A nanobody against the endolytic peptidoglycan transglycosylase RlpA

This site on RlpA from Methylomonas mixes aliphatic and charged side chains across several strands and their neighboring loops. A binder has to cover the greasy parts without stripping water from charges it cannot pair. The structures and binding changes described here all come from computer prediction, not measurement.

The target sequence is: MKQRKSRWLVKTMLSVSLMSFCSISLAKVEKQKNEQTSDGGIASFYSDKLHGRATTSGETYDKYELTAAHKSLPMGTRLLVTNLKNNRSVIVKVNDRLQRPNKHIIDLSKKAAKELGFVHAGLTKVKIEILDIT

The starting nanobody, numbered sequentially like the target, is: EVQLVESGGGLVQPGRSLTLSCAASGFTVSTNSMGWYRQAPGKQRELVALIVREILDYADSVKGRFTISRDNAKNSIYLQMNSLRPEDTALYYCAKVVLPRPSQGGGPKVYWGQGTQVTVSS

Modelled complex:
Amino acid sequence: MKQRKSRWLVKTMLSVSLMSFCSISLAKVEKQKNEQTSDGGIASFYSDKLHGRATTSGETYDKYELTAAHKSLPMGTRLLVTNLKNNRSVIVKVNDRLQRPNKHIIDLSKKAAKELGFVHAGLTKVKIEILDIT
Amino acid sequence: EVQLVESGGGLVQPGRSLTLSCAASGFTVSTNSMGWYRQAPGKQRELVALIVREILDYADSVKGRFTISRDNAKNSIYLQMNSLRPEDTALYYCAKVVLPRPSQGGGPKVYWGQGTQVTVSS
């Protein structure tokens, strides 16, 4: 009874120590994976009714400009957005914030949606790459 | 191994033109994002022009004066610089650019050439 408990306690302490070390490493890997999963998803575009409204950046939303709303990227960030259905690409500037919760990874200006060729469909799958190099 | 060799820099007077060339080896220019950067003394290196797939992108300070182009047969990129100003004086770098995804931490990965000096002075 004593010998089994002692061996079990030593195994448990070693396993907990290894688990703690792995948990710290896994937490760092999980954070990086979550950032990677934000790279692709569903894009939508602004309703025409929103033309002329203020954005989070303080700029006015202009449907004729190449702009986007994103959940967390800094205002002024420039993105390469690729429509995965037709492989068309466009450069947009982040000037607005997506409200939470939101199913889409990005909301695009009307002009950006036209250039990507998905206005009729309303939604498309995209990938996002950051263009700003600093 | 990635190698980028710039040429075509020099001393020119304001209002003149210059063409920079960059010969690439170790990778294919046509399937990679490529750019020109510059660094003036005491300033940070800044993007001048970028070519990504079929999209051309320029710093505001050079729009309408500078043109980036690509020659896939020569595995090279170029920067045509017109209407040069003293403010364009800098060391100009050719670059291969790997654009980061939003989920990746840190900035882009950039492979630099050695640079070619452009001096615009009377």
């Amino acid at each position: 009874m004593k010998q089994r408990k002692s061996r079990w306690l030593v195994k448990t302490m070693l396993s907990v120590s290894l688990m703690s070390f792995c948990s710290i490493s896994l937490a760092k890997v999980e954070k990086q994976k979550n950032e990677q999963t934000s790279d692709g998803g569903i894009a939508s575009f602004y309703s025409d009714k929103l033309h002329g409204r203020a954005t989070t950046s303080g700029e006015t939303y202009d449907k004729y400009e190449l702009t986007a709303a994103h959940k967390s990227l800094p205002m002024g960030t420039r993105l390469l957005v690729t429509n995965l259905k037709n492989n068309r690409s466009v450069i947009v500037k982040v000037n607005d914030r997506l409200q939470r919760p939101n199913k889409h990874i990005i909301d695009l200006s009307k002009k950006a949606a036209k250039e990507l060729g998905f206005v009729h469909a309303g939604l498309t799958k995209v990938k996002i790459e950051i263009l700003d190099i600093t | 191994e990635v190698q980028l060799v710039e040429s075509g820099g020099g001393l020119v007077q304001p209002g003149r033109s210059l063409t920079l060339s960059c010969a690439a080896s170790g990778f294919t220019v046509s399937t990679n994002s490529m750019g020109w950067y510059r660094q003036a003394p005491g300033k940070q290196r800044e993007l001048v022009a970028l070519i990504v797939r079929e999209i051309l992108d320029y710093a505001d300070s050079v729009k309408g004066r500078f043109t980036i182009s690509r020659d896939n047969a020569k595995n090279s990129i170029y920067l045509q610089m017109n209407s040069l100003r003293p403010e364009d004086t800098a060391l100009y770098y050719c670059a291969k650019v790997v654009l980061p995804r939003p989920s990746q931490g840190g900035g882009p990965k950039v492979y630099w050439g050695q640079g070619t000096q452009v001096t615009v002075s009377s």

The first variant is L50D, at a binder CDR2 leucine that rests against target L131. Predicted affinity falls steeply, and the variant has no reliable pose. The likely cost is pressing a carboxylate against a hydrocarbon surface.

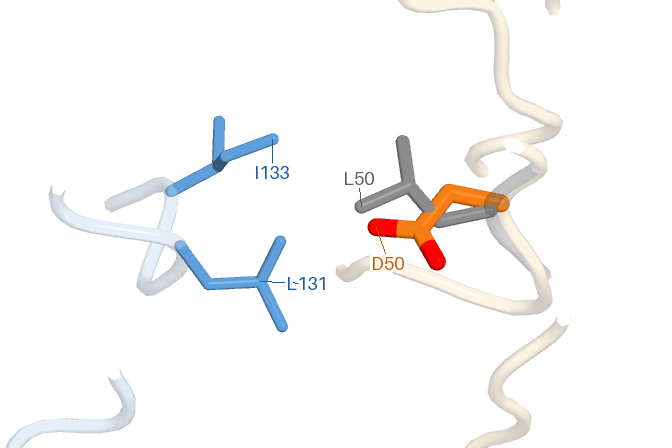
L50D is overlaid on the earlier pose near target L131 and I133, with the old side chain gray, the new one orange and target residues blue. Each close-up shows one of several predicted models, with close polar atoms joined by dashes; the discussion ignores those that don't recur across predictions.

V52Y and S103K come together. Binder V52 touches target L80, while S103 in CDR3 lies against target E35 and hydrogen-bonds to D39. The pair is predicted to destabilize the complex. The new contacts are uncertain, and either larger side chain could be responsible.

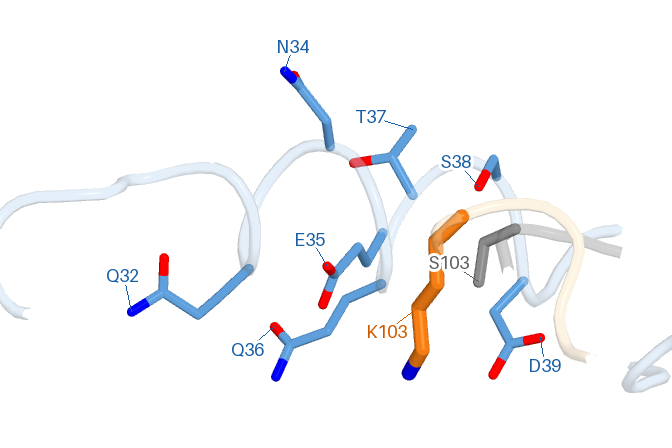
S103K is shown with target residues including E35 and D39.

V97Y enlarges a CDR3 valine that only grazes target I133. The mutation is predicted to be harmful. The ring may lack room, but there is no dependable pose to explain the loss.

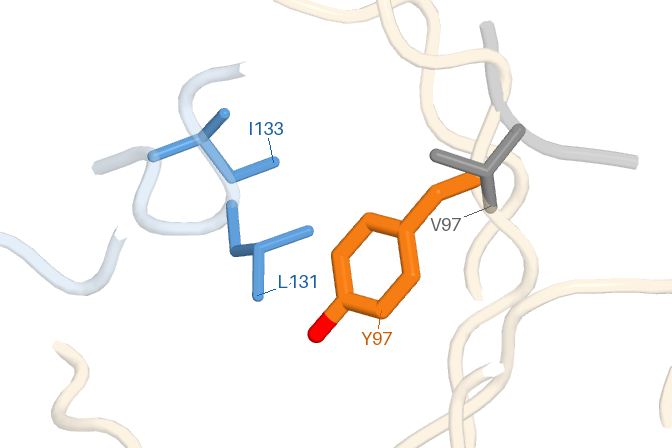
V97Y is shown beside target L131 and I133.

P108D replaces a CDR3 proline that leans on target I133. Predicted affinity drops sharply, and the placement becomes uncertain. Aspartate plausibly loosens the loop, sacrifices a nonpolar contact and brings a like charge toward target D132.

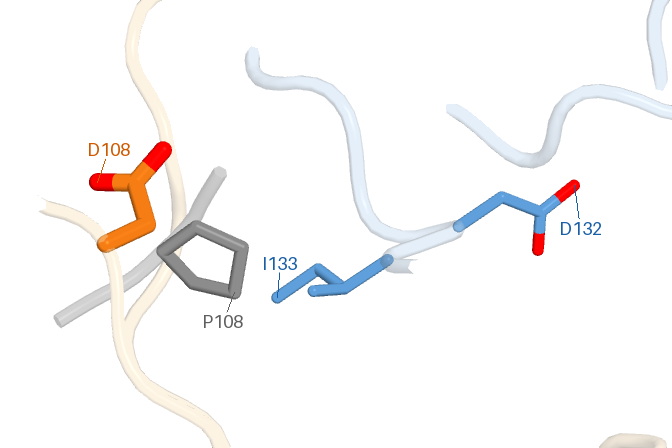
P108D is shown with target D132 and I133.

I55Q changes the CDR2 isoleucine lying across target S89, V90 and I91. It is predicted to destabilize the complex. No trustworthy pose emerges, but a polar amide probably covers this strand less well than a hydrocarbon does.

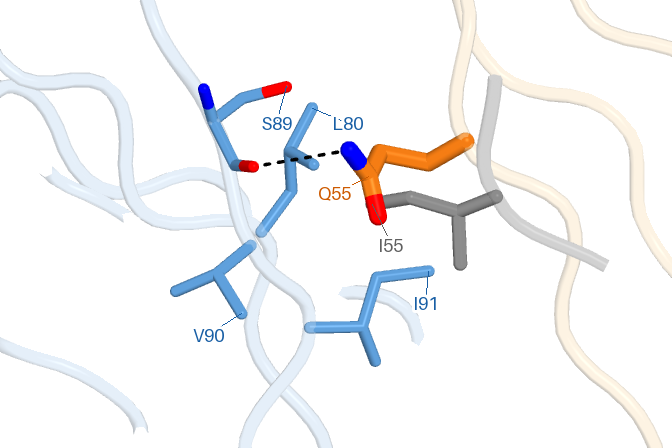
I55Q is shown against target L80, S89, V90 and I91.

The next variant combines I55P, at that same strand contact, with P102Q, at a CDR3 proline nestled among target D39, L73, I128 and I130. Together they are predicted to be very harmful, and the geometry is unresolved. Proline could distort CDR2 and glutamine could suit the largely nonpolar niche poorly, but the effects cannot be separated.

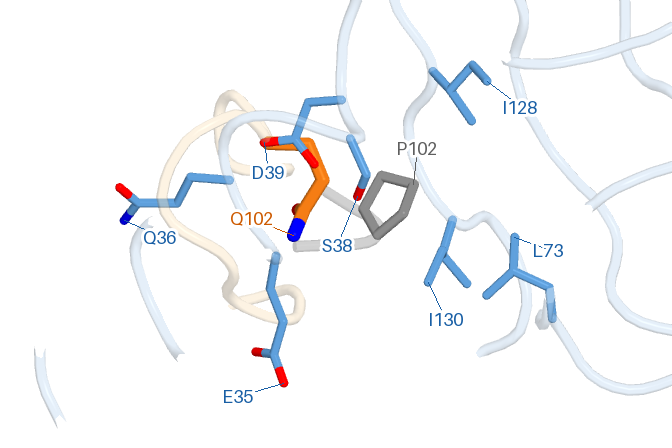
P102Q is overlaid on the earlier pose, with target residues including D39, L73, I128 and I130.

R53Q removes a CDR2 arginine that hydrogen-bonds to target S89 and forms a salt bridge with E129, close to the like charge of K127. Predicted affinity falls. Although the new contacts cannot be read, the result suggests that arginine's polar interactions outweigh the nearby repulsion.

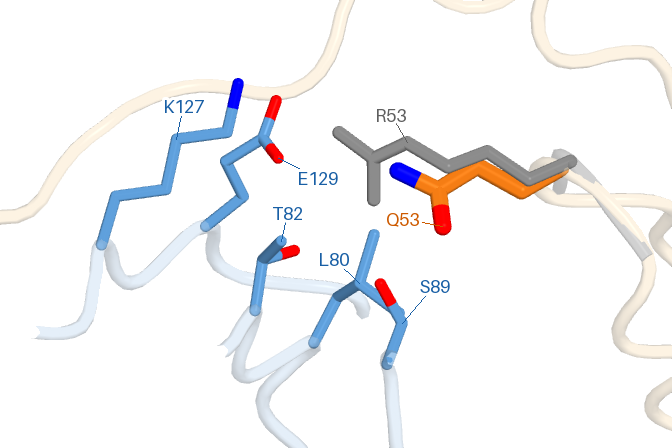
R53Q is overlaid on the earlier pose near target S89, K127 and E129.

R53G takes away the whole side chain that reaches target S89 and E129. This is also predicted to be harmful, again without a reliable pose. With glutamine and glycine both losing ground, arginine's reach and charge probably matter in the starting design.

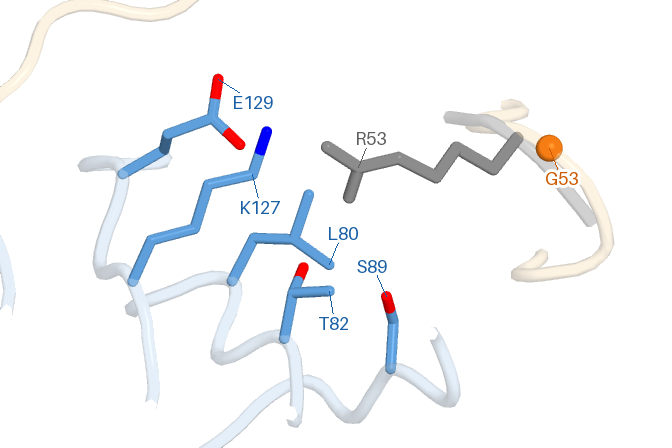
R53G is shown near target S89, K127 and E129.

V110Y alters a CDR3 valine in only glancing contact with target I133. It is predicted to stabilize the complex, and the variant becomes the running best. The pose shifts, and both Y110 and the binder's framework Y37 now hydrogen-bond to target D132. Binder V52 moves from target L80 to I91 and L131, while binder P100 loses its backbone hydrogen bond to target I130 and binder R101 leaves target D39. Tyrosine seems to deliver a hydroxyl to an acid that valine cannot engage, though the repositioning may also contribute.

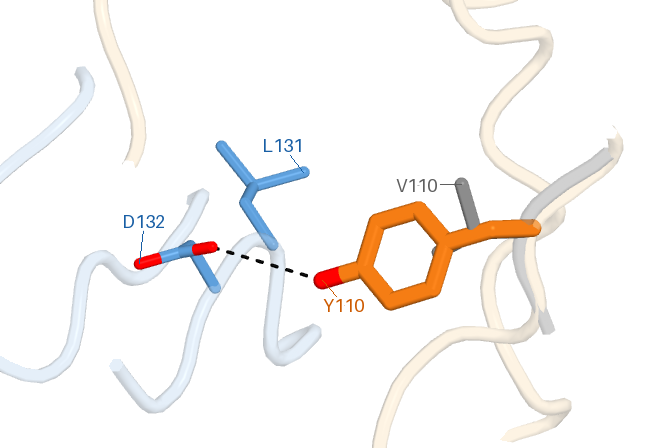
V110Y is shown with target L131 and D132, the earlier binder overlaid on the new pose.

On this background, L50S and P108W change two binder residues that touch target L131, with P108 now also touching target I130. Predicted affinity falls a long way, leaving no credible pose. Serine may uncover the hydrophobic patch and tryptophan may crowd it, but neither can be singled out.

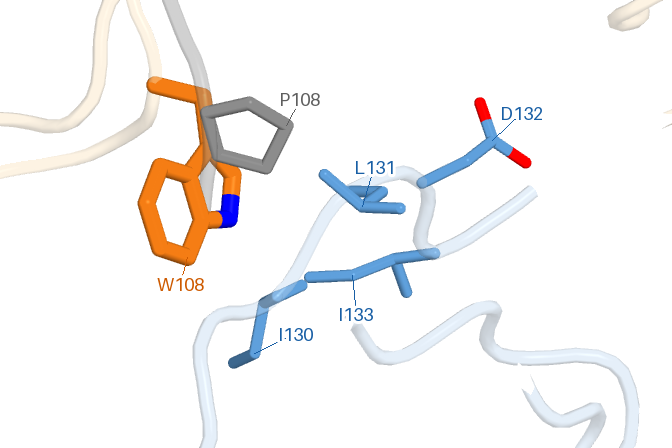
P108W is overlaid on the earlier pose beside target I130 through I133.

L50W on its own exchanges the leucine on target L131 for a large aromatic. It is predicted to destabilize the complex severely, and its placement is uncertain. Taken with the aspartate and serine variants, this suggests that position 50 needs leucine's size as well as its hydrophobicity.

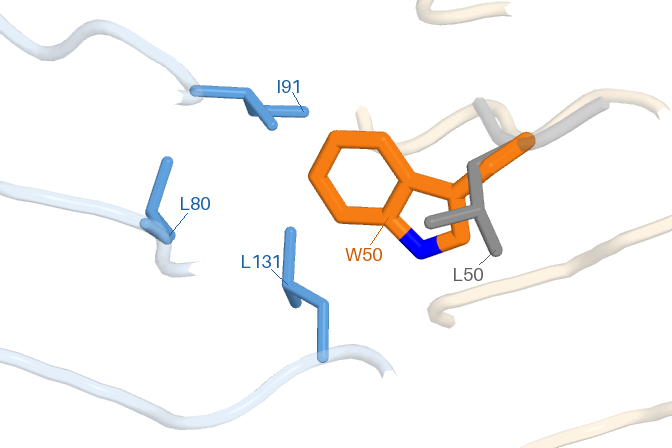
L50W is overlaid on the earlier pose near target L80, I91 and L131.

L99P changes a CDR3 leucine that contacts target E129 and L131. Predicted affinity rises substantially, and the mutation joins V110Y in the running best. The pose shifts again, with P99 keeping only the E129 contact. Binder L50 gains target R78, binder V97 gains target L131 and binder P100 settles against target I130, while binder V52 loses target I91. Since proline itself touches less, the benefit probably comes from restricting the loop to a shape that seats its neighbors well.

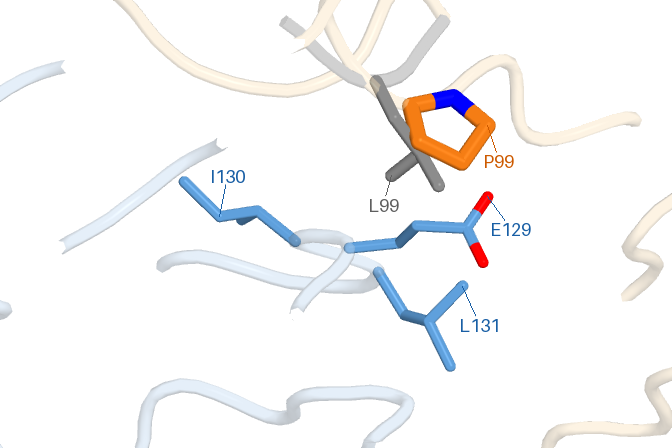
L99P is shown alongside target E129, I130 and L131.

P100S and R101L change the next two CDR3 residues. The proline rests on target I130, and the arginine has no consistent partner. The pair is predicted to be helpful, and both enter the running best. S100 makes a backbone-to-backbone hydrogen bond with target I130, and L101 lies against target D39. Binder V52 regains target I91, binder P102 gains target I128, and binder P99 trades target E129 for L131. A more flexible residue after P99 may let the backbone line up with the target strand, although this variant alone cannot divide the credit.

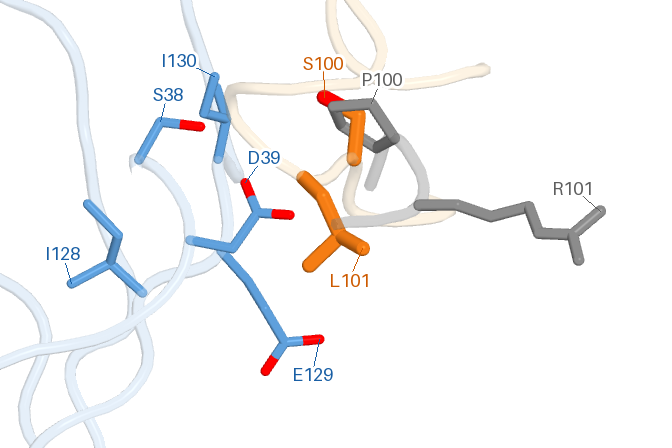
P100S and R101L are shown with target S38, D39 and I128 through I130.

I55M is then paired with P108W. Binder I55 still spans target S89 to I91, and binder P108 covers target I130 and L131. Predicted affinity falls. M55 keeps the strand contacts and adds target L80, whereas W108 touches target I130 and I133 but not L131. Binder V52 loses a contact it had recovered with target L80, and Y110 loses a hydrogen bond to the target's L131 backbone. The extra bulk may displace these neighbors, with either mutation potentially to blame.

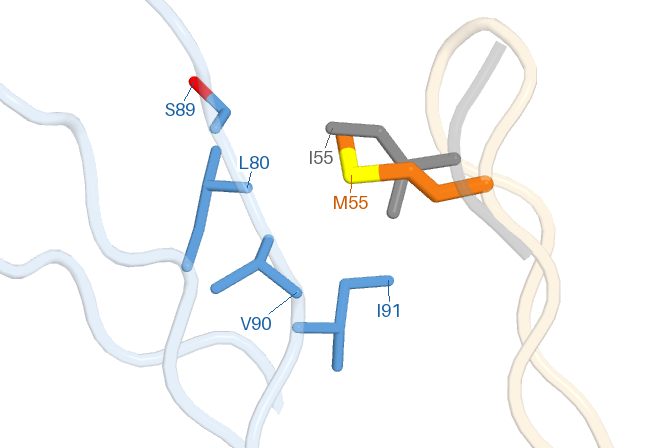
I55M is shown with target L80, S89, V90 and I91.

I55L swaps the isoleucine over target S89, V90 and I91 for its isomer. The change is predicted to be harmless but brings no gain, so the running best keeps isoleucine. Leucine touches the same residues, suggesting that the exact branching matters little. The bond from binder Y110 to the target's L131 backbone disappears here too, so its loss alone is unlikely to explain the previous result.

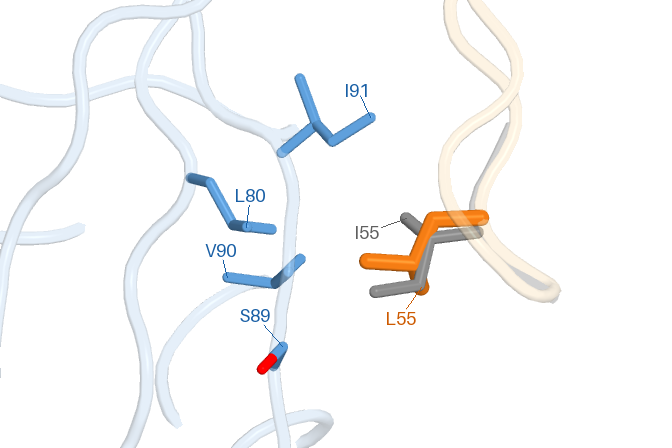
I55L is shown with target L80, S89, V90 and I91.

L101R restores arginine where the binder's leucine touches target D39. Predicted affinity is essentially unchanged, and leucine stays. Arginine keeps the contact and adds a salt bridge to D39, whose value may be offset by the cost of desolvating and ordering the side chain. Because either residue serves here, the earlier gain from the pair probably belongs to P100S.

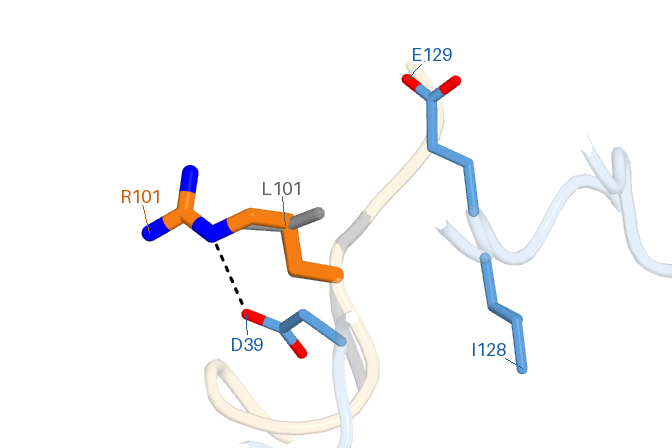
L101R is shown near target D39, I128 and E129.

The best design overall carries L99P, P100S, R101L and V110Y. Its interface is modelled with confidence, and its predicted binding is far better than that of the starting nanobody.

Its sequence is: EVQLVESGGGLVQPGRSLTLSCAASGFTVSTNSMGWYRQAPGKQRELVALIVREILDYADSVKGRFTISRDNAKNSIYLQMNSLRPEDTALYYCAKVVPSLPSQGGGPKYYWGQGTQVTVSS

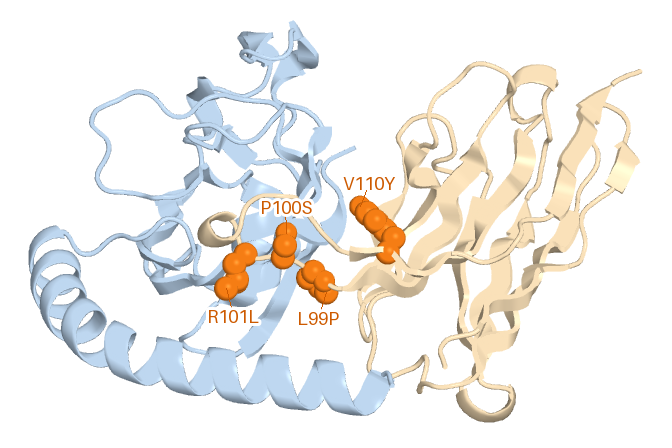
The final complex is shown with the target pale blue, the binder pale orange and the side chains that differ from the start as orange spheres.

The predictions favor a binder that covers target L131, I130 and I91 with modestly sized nonpolar side chains. Binder L50, V52, V97, P99 and P108 gather around L131, binder P102 meets target I128 and I130, and isoleucine or leucine at binder position 55 covers the strand bearing I91. They also favor a CDR3 shaped to pair its backbone with target I130, here through proline at 99 followed by serine.

Around that core, the favored design supplies polar partners: Y37 and Y110 for target D132, D57 for target R78, S103 for target D39 and R53 for target S89. Binder position 101 accepts leucine or arginine, and an added salt bridge there brings no predicted benefit. The predictions argue against charge at binder positions 50 and 108, large aromatics at 50 and 97, a polar amide at 55 and shortening R53. Tryptophan at 108 is also suspect, though it appears only alongside other mutations.